# Questions for an Antibody at an Acidic, Cysteine-Lined Patch

Q: What chemical problem does this site pose?

A: The target is an oxidoreductase from Amycolatopsis. The patch in question is crowded with acidic side chains, yet it also holds an arginine, several cysteines, a proline and exposed aromatic rings. A binder must answer charge and greasy surface side by side. The partner here is an antibody Fv, with chains VH and VL, each numbered sequentially from its own first residue.

The target sequence: MNRLGVEPSGTGFLDWTIDGVALRSLVPAEQRTPLFLDDELWREAAVGTLRRLLGGLPGDFDDGRVALLVCPQCGDLGCGAYSVEVVFGDDVVEWRAFGWQTDYEPFDDPEEYRFTGARFERMAYETLLGDLLSNYRA

The starting binder: VH: EVQLVESGGGLVQPGGSLRLSCAASGFTKSGGPIHWVRQAPGKGLEWVAVVFRRSGYTNYADSVKGRFTISADTSKNTAYLQMNSLRAEDTAVYYCSRYKHIRDYGLTYWGQGTLVTVSS VL: DIQMTQSPSSLSASVGDRVTITCRASQDISNRLAWYQQKPGKAPKLLIYSADKLKSGVPSRFSGSRSGTDFTLTISSLQPEDFATYYCQQSDDDSGLATFGQGTKVEIK

Predicted starting complex, target first:
Amino acid sequence: MNRLGVEPSGTGFLDWTIDGVALRSLVPAEQRTPLFLDDELWREAAVGTLRRLLGGLPGDFDDGRVALLVCPQCGDLGCGAYSVEVVFGDDVVEWRAFGWQTDYEPFDDPEEYRFTGARFERMAYETLLGDLLSNYRA
Amino acid sequence: EVQLVESGGGLVQPGGSLRLSCAASGFTKSGGPIHWVRQAPGKGLEWVAVVFRRSGYTNYADSVKGRFTISADTSKNTAYLQMNSLRAEDTAVYYCSRYKHIRDYGLTYWGQGTLVTVSS
Amino acid sequence: DIQMTQSPSSLSASVGDRVTITCRASQDISNRLAWYQQKPGKAPKLLIYSADKLKSGVPSRFSGSRSGTDFTLTISSLQPEDFATYYCQQSDDDSGLATFGQGTKVEIK
Repeated sequence: MNRLGVEPSGTGFLDWTIDGVALRSLVPAEQRTPLFLDDELWREAAVGTLRRLLGGLPGDFDDGRVALLVCPQCGDLGCGAYSVEVVFGDDVVEWRAFGWQTDYEPFDDPEEYRFTGARFERMAYETLLGDLLSNYRA
Repeated sequence: EVQLVESGGGLVQPGGSLRLSCAASGFTKSGGPIHWVRQAPGKGLEWVAVVFRRSGYTNYADSVKGRFTISADTSKNTAYLQMNSLRAEDTAVYYCSRYKHIRDYGLTYWGQGTLVTVSS
Repeated sequence: DIQMTQSPSSLSASVGDRVTITCRASQDISNRLAWYQQKPGKAPKLLIYSADKLKSGVPSRFSGSRSGTDFTLTISSLQPEDFATYYCQQSDDDSGLATFGQGTKVEIK
């Protein structure tokens, strides 16, 4: 089982960590970041991302996939994002098929990434994301 | 087939306004950025503006900031360029253009252009 | 702001000649560069994307290359239909900003 976490970045947002390693360090050096900024400007976008990752909202894309890393300038999916399929089991939440996606191209990214997915204990996953979500709703 | 069609060009006095349209057809999805690029008579290409159609995020060349407004109507698959406070140096053929894939970093689709003439 | 310096501004060549056009970026732009051909009265036509990838339907005599911040368009054997103006263009990967070079007019000798 992988361990999902977060850590502060040098650019005013939180980075995802997978087993203590920053997700952005496992992917191509693209100008993309998580949407959870502790910046008031991005609060609503961060809440949306957390709710989608918890299964409380439809995914970002027509195929149900959720954007993990988005354009820090515009936040628009047409600029491109790194996305995953989020699959809820009884005891496990899985992030599958990490890849590049836009809202106007089919998802068929042929690239091989160092990070392709992760499996999380469901209680730990939901506790982390629920705690993060409560911080934004305070 | 994929097609972009510009309209709304014409003759206008300095200080006047025009609204250009870029209608897109043949795309499987209505998302994605739309660009405007212009070319003054006998001159090179100059990028003007972009709109990301879902969010409404925009950006502009310095030469048009504060005077031009780009927008999109996702329900009509159409982008607009509202041009205010027009000057003689805004005289150009205006093209709309679009990526096929954003990571190509190349504008694949172009319209045929619409002429804007700013003259007394 | 990123500046693109394109050279030469014009050149004269004969059918069959090898033609080379260069663009230099003012800073690192990775592979975010495209080349376009434009004929009088027509819209620009994409030739090369991602610095060195040939667009489908473009003749194989066209090629692009990159060395650091220097980018080159090459026409290996100039044909009569290749007399046109050529532009490079860089793209920002997160804001949609773009910058064109000044253009290179290729004329018949």

Every structure and every verdict below is computed; nothing has been measured in a laboratory.

## VH G32N/R54N/G56H/I102M

Q: The starting design is the first parent sequence, and it has no reliable modelled placement on the target, so its old contacts are unknown. This mutant changes G32 in CDR-H1, R54 and G56 in CDR-H2, and I102 in CDR-H3. Two glycines gain side chains, an arginine loses its charge, and isoleucine becomes the more flexible methionine. Does the set help?

A: It scores below the parent sequence, which stays in place. The mutant has no reliable placement either, so no contact explains the drop, and the four mutations can't be separated.

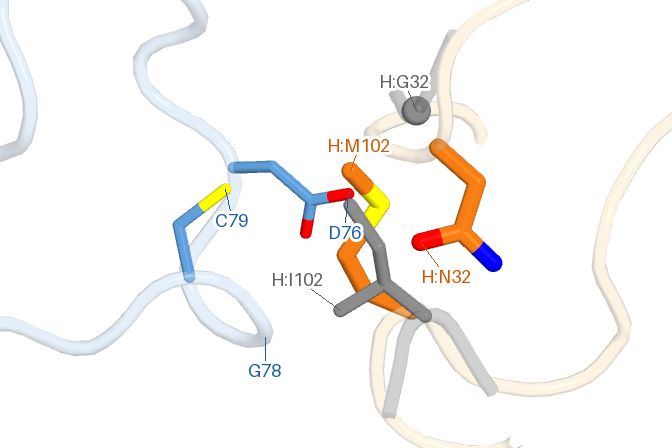
Old side chains in gray and new ones in orange for VH I102M and G32N, with the target's D76, G78 and C79 in blue. Only one of the repeated predictions is pictured each time, with dashes for its possible hydrogen bonds; the text counts only contacts that most of the models share.

## VH I102V

Q: Now I102 in CDR-H3 changes alone, to valine, which is one carbon shorter and just as greasy. The old contacts are still unknown. Is so small a trim noticed?

A: Yes: the mutant is expected to reduce affinity, and the parent sequence is kept. With no dependable interface before or after, the cause stays open.

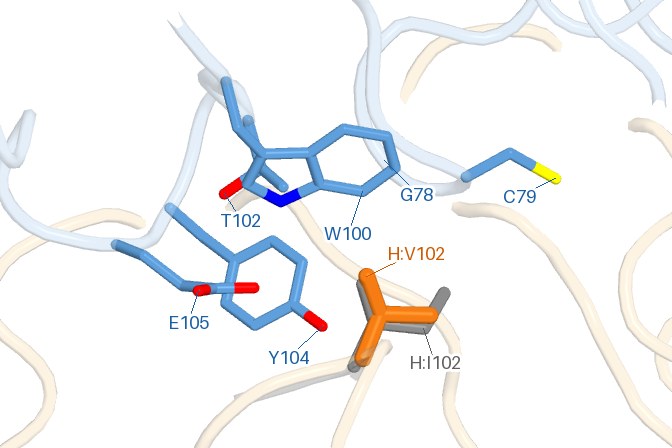
VH I102V, drawn with the target's G78, C79, W100, T102, Y104 and E105.

## VH F52I/Y57L/R103W and VL D94Y

Q: Two aromatic residues of CDR-H2, F52 and Y57, become aliphatic. In CDR-H3, R103 becomes tryptophan, and in CDR-L3 of VL, D94 becomes tyrosine. What each touched before can't be said. Does moving the aromatic rings around pay?

A: This mutant also ranks lower, and the parent sequence stands. It has no trustworthy placement, so the result judges the group and no single member.

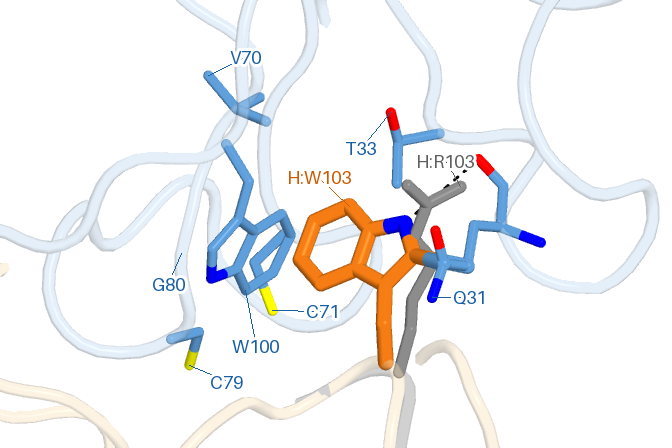
VH R103W, with the target's Q31, T33, V70, C71, C79, G80 and W100.

## VH P33F

Q: P33 in CDR-H1 becomes phenylalanine, swapping a compact, rigid residue for a large aromatic one. Its earlier surroundings are unresolved. Could a bigger ring find something to hold?

A: The prediction says no: the mutant scores below the parent sequence, which is retained. No contacts are available to account for it.

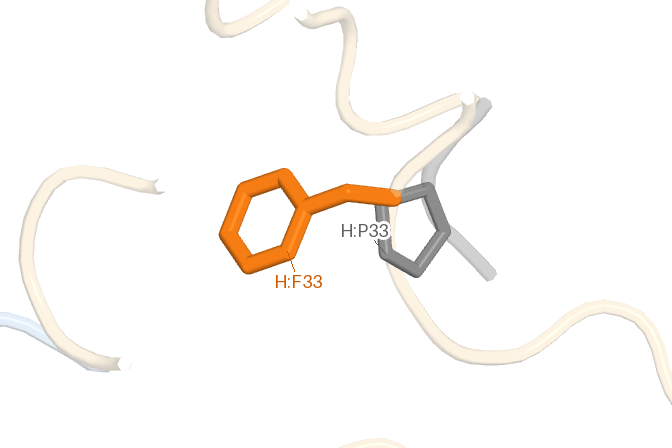
VH P33F, where no target residue lies close enough to be drawn.

## VL D94L

Q: In CDR-L3, D94 becomes leucine, so a negative charge gives way to a greasy side chain. The aspartate's contacts are unknown. What happens on a patch already rich in acids?

A: The mutant is expected to enhance affinity and becomes the new parent sequence. A usable predicted interface now appears, with L94 resting against the target's Q31, C71 and Q73. Leucine probably suits this spot because it can pack there without bringing another negative charge.

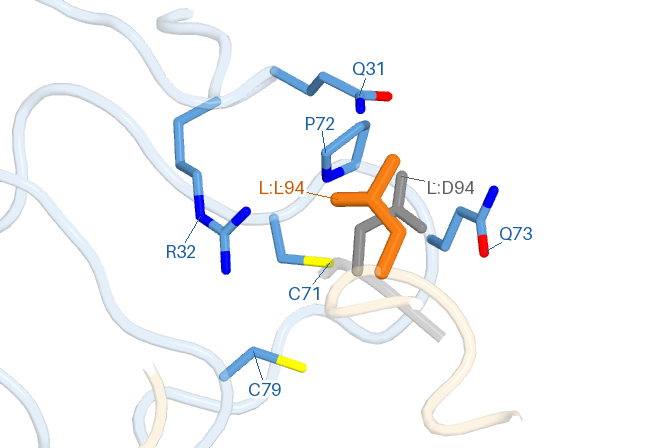
VL D94L, with the target's Q31, R32, C71, P72, Q73 and C79.

## VH G32R/R54S/I102R and VL R32I

Q: With an interface in view, the old roles can be read. VH G32 only grazes the target's D103 and Y104. VH R54 packs against D103 and forms a salt bridge with it. VH I102 packs on C79, while its backbone hydrogen-bonds to Y104 and E105. VL R32, in CDR-L1, lightly meets the target's Q31. All four change at once. Can the interface absorb that?

A: The mutant falls far below the parent sequence, which is unchanged, and the reliable placement disappears. Losing R54's charge pairing with D103 may contribute, but the four mutations came together and none can be blamed alone.

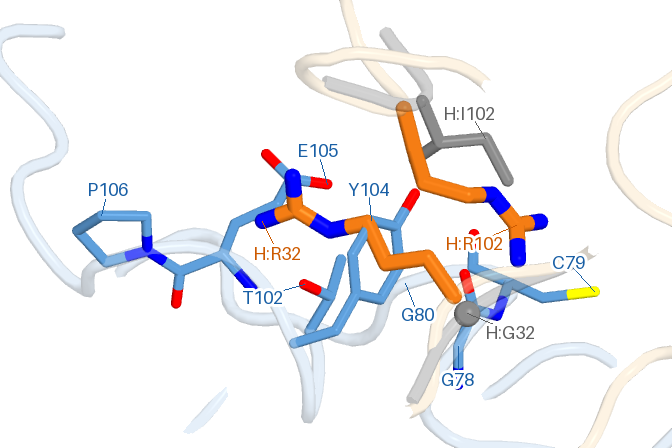
VH I102R and G32R, with the target's G78, C79, G80, T102, Y104, E105 and P106.

## VH G32V

Q: Here G32 changes by itself, to valine. The glycine has only slight contact with the target's D103 and Y104. Is there room for a small branched side chain?

A: Apparently not. The predicted affinity drops sharply, no dependable interface remains, and the parent sequence is kept. A likely reason is size: glycine has no side chain, and even valine's may crowd this part of CDR-H1.

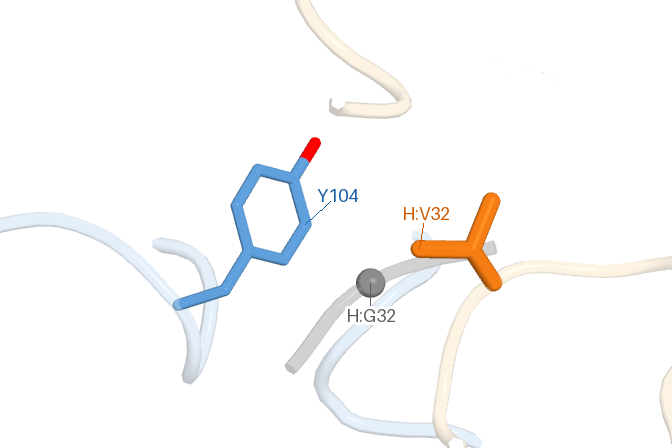
VH G32V, with the target's Y104.

## VH G32L and VL D93N

Q: G32 is now tried as leucine, together with D93N in CDR-L3. VL D93 forms a salt bridge with the target's R32, though it also sits near E30, a like charge. Asparagine would remove both the attraction and the repulsion. Which matters more?

A: The pair scores far below the parent sequence, which remains, and the placement is lost. Leucine's bulk could be enough, given how valine fares at the same position, so the effect of D93N stays unresolved.

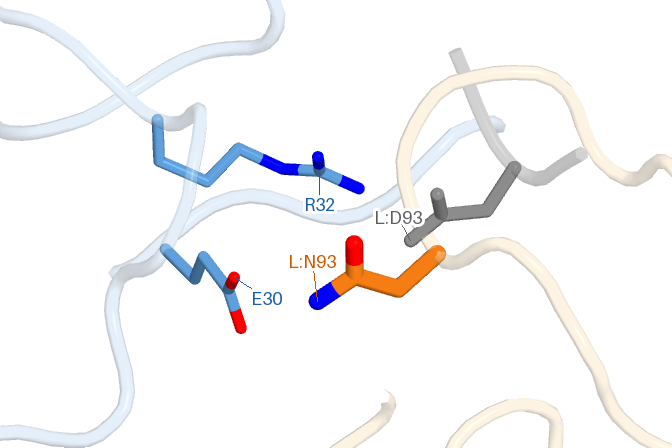
VL D93N, with the target's E30 and R32.

## VL L94F

Q: L94 packs on the target's Q31, C71 and Q73. Phenylalanine is also greasy, but larger and aromatic. Does it pack better?

A: It is expected to reduce affinity, and the parent sequence stays. The confident interface is gone, which suggests that greasiness alone isn't enough here and that the bigger ring may fit poorly.

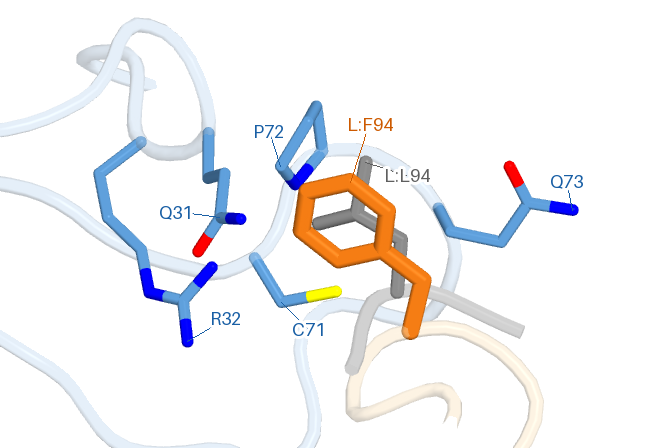
VL L94F, with the target's Q31, R32, C71, P72 and Q73.

## VH H101R/I102R

Q: Two neighbours in CDR-H3 both become arginine. H101 packs on the target's E105 and hydrogen-bonds to it. I102 packs on C79, with backbone hydrogen bonds to Y104 and E105. Is a doubled positive charge welcome?

A: Very much so: the mutant scores far above its parent sequence and replaces it. R101 still packs on E105, without the hydrogen bond. R102 keeps the backbone bonds, packs on C79 and W100, and its side chain hydrogen-bonds to C79's backbone, despite lying near the target's R32. Elsewhere, VH Y57 now packs on Q73 and VL L94 on P72. Positive charge beside acidic E105 is a plausible reason, though the two arginines can't be credited separately.

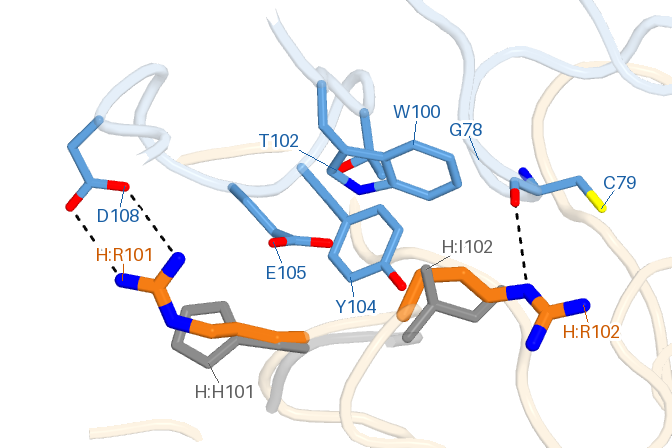
VH I102R and H101R, with the target's G78, C79, W100, T102, Y104, E105 and D108.

## VH G31H/R53Q/S55N and VL A98I

Q: G31 in CDR-H1 just brushes the target's Y104. In CDR-H2, R53 has no lasting contact, while S55 packs on D76 and hydrogen-bonds to it through both side chain and backbone. VL A98, in CDR-L3, touches nothing steadily. What do four changes do together?

A: The mutant scores above the parent sequence and takes its place. H31 packs on D103, Q53 lightly meets D76, and N55 keeps its backbone bond to D76 while its side chain hydrogen-bonds to C74's backbone. I98 still has no steady contact. VH F52 loses its packing on G78, and R102 its backbone bond to Y104. The added polar contacts may outweigh these losses, but the gain belongs to the set.

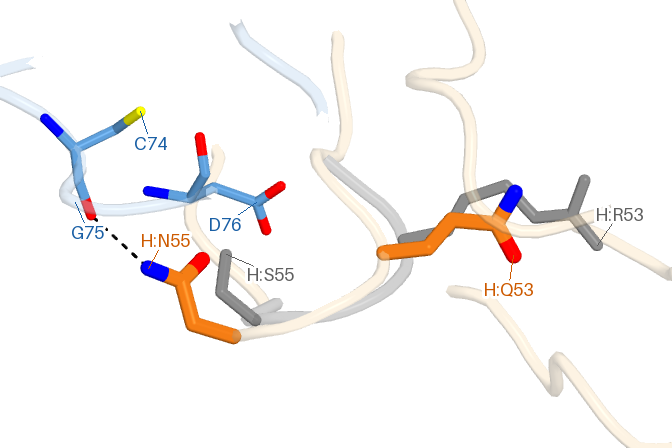
VH S55N and R53Q, with the target's C74, G75 and D76.

## VH K29M

Q: K29 in CDR-H1 packs on the target's D103 and Y104. Methionine is similarly long and flexible but uncharged. Does the charge matter?

A: The mutant scores below the parent sequence, which is kept. M29 has no steady contact. VH R54 loses its bond to D60's backbone, R102 its packing on W100, and R103 its salt bridge with D108, although F52 and R102 pick up contacts with G78, T102 and Y104. Lysine's positive charge probably suits the ground near D103 better.

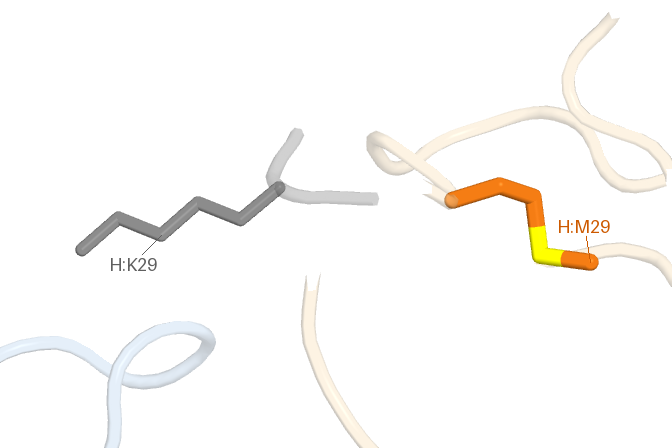
VH K29M, where no target residue lies close enough to be drawn.

## VH F52R and VL S95N

Q: F52 in CDR-H2 packs on the target's D76 and C79, and VL S95 in CDR-L3 slightly touches Q73. Arginine could answer D76's charge. Is that a fair trade for the aromatic ring?

A: The prediction is a steep loss, with no dependable placement, and the parent sequence holds. Giving up the ring's packing may be costly, but S95N came along, so the cause isn't isolated.

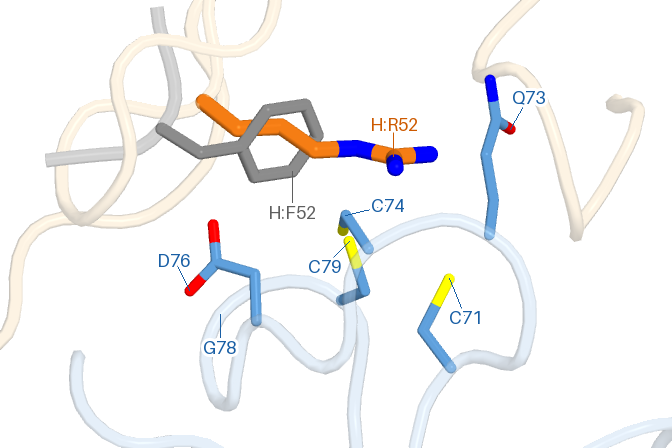
VH F52R, with the target's C71, Q73, C74, D76, G78 and C79.

## VH G32R and VL L94D

Q: G32 grazes the target's Y104, while L94 packs on Q31, C71, P72 and Q73. One mutation adds a long charged side chain; the other restores the aspartate of the starting design. Can the improved surroundings carry them?

A: No: the mutant ranks far below the parent sequence, which stays, and the interface is no longer resolved. Bulk at 32 and lost greasy packing at 94 are both plausible causes, and this test can't divide them.

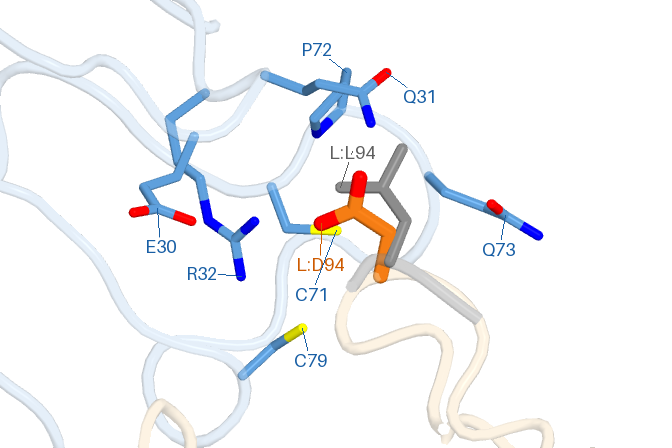
VL L94D, with the target's E30, Q31, R32, C71, P72, Q73 and C79.

## VH F52L

Q: F52 is tested alone, as leucine: still greasy, but smaller and without a ring. The phenylalanine packs on the target's D76 and C79. Is greasiness enough?

A: Not quite. The mutant is expected to reduce affinity, and the parent sequence remains. L52 still packs on D76 and C79, so the differences lie elsewhere: R102 loses its bond to C79's backbone, Y105 its bond to E30, and VL D93 trades a hydrogen bond with Q31 for a salt bridge with R32. Perhaps the smaller side chain supports the surrounding loops less well.

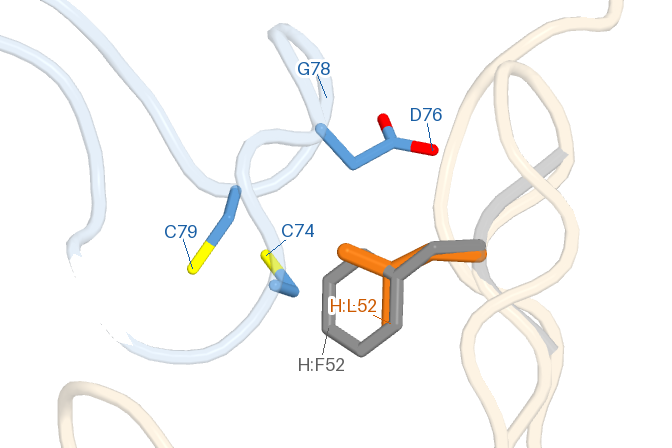
VH F52L, with the target's C74, D76, G78 and C79.

## VH Y105R

Q: Y105 in CDR-H3 hydrogen-bonds to the target's E30. Arginine offers a charge opposite to that glutamate. Does it do better?

A: Far worse, by prediction: the reliable placement vanishes and the parent sequence is kept. Opposite charge evidently doesn't make up for the tyrosine, and the contacts don't show why.

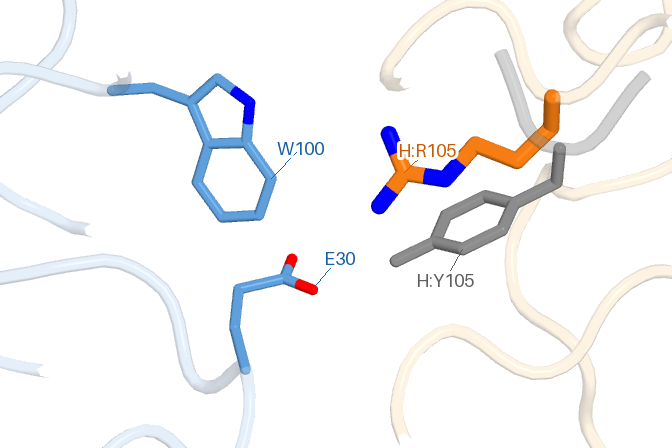
VH Y105R, with the target's E30 and W100.

## The design that stands

Q: Which sequence is the overall best?

A: It is the mutant that added VH G31H/R53Q/S55N and VL A98I, on top of VH H101R/I102R and VL D94L. It scores far above the starting design, and its predicted interface is held with moderate confidence.

The final binder: VH: EVQLVESGGGLVQPGGSLRLSCAASGFTKSHGPIHWVRQAPGKGLEWVAVVFQRNGYTNYADSVKGRFTISADTSKNTAYLQMNSLRAEDTAVYYCSRYKRRRDYGLTYWGQGTLVTVSS VL: DIQMTQSPSSLSASVGDRVTITCRASQDISNRLAWYQQKPGKAPKLLIYSADKLKSGVPSRFSGSRSGTDFTLTISSLQPEDFATYYCQQSDDLSGLITFGQGTKVEIK

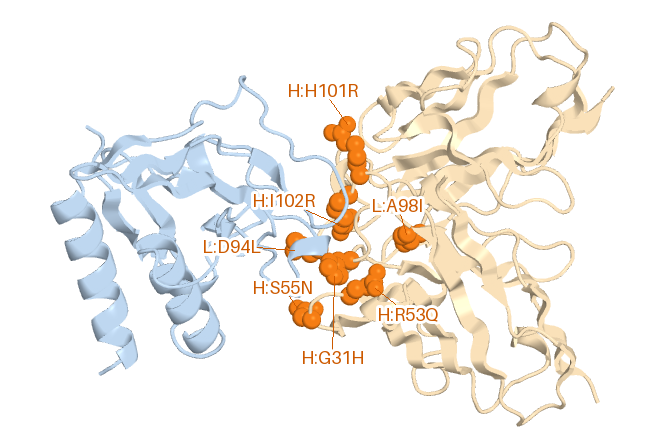
The whole final complex, with the target in pale blue, the binder in pale orange, and the side chains that differ from the start as orange spheres.

## What this target wants from a binder

Q: Which positions carry the interface, and what does each need?

A: The predictions favor positive charge from VH against the acidic patch. K29 sits by D103, and losing its charge costs predicted affinity. R54 pairs with D103, R101 packs on E105, and R103 pairs with D108. R102 reaches C79 and W100; its benefit was seen only alongside R101.

They also favor greasy side chains of the right size: leucine at VL 94, against C71 and P72, and phenylalanine at VH 52, against D76 and C79. Polar N55 suits the stretch from C74 to D76, though it arrived in a group. Tyrosine at VH 105 serves E30.

Q: What is best avoided?

A: Any side chain at VH G32 looks risky: valine fails alone, and the larger or polar choices fail in company. At VL 94, both aspartate and phenylalanine score below leucine. Charge matching alone is a poor guide, since arginine at VH 105 loses badly despite facing a glutamate. The predictions favor placing positive charge where an acid is within reach, and keeping the greasy contacts that hold the loops beside it.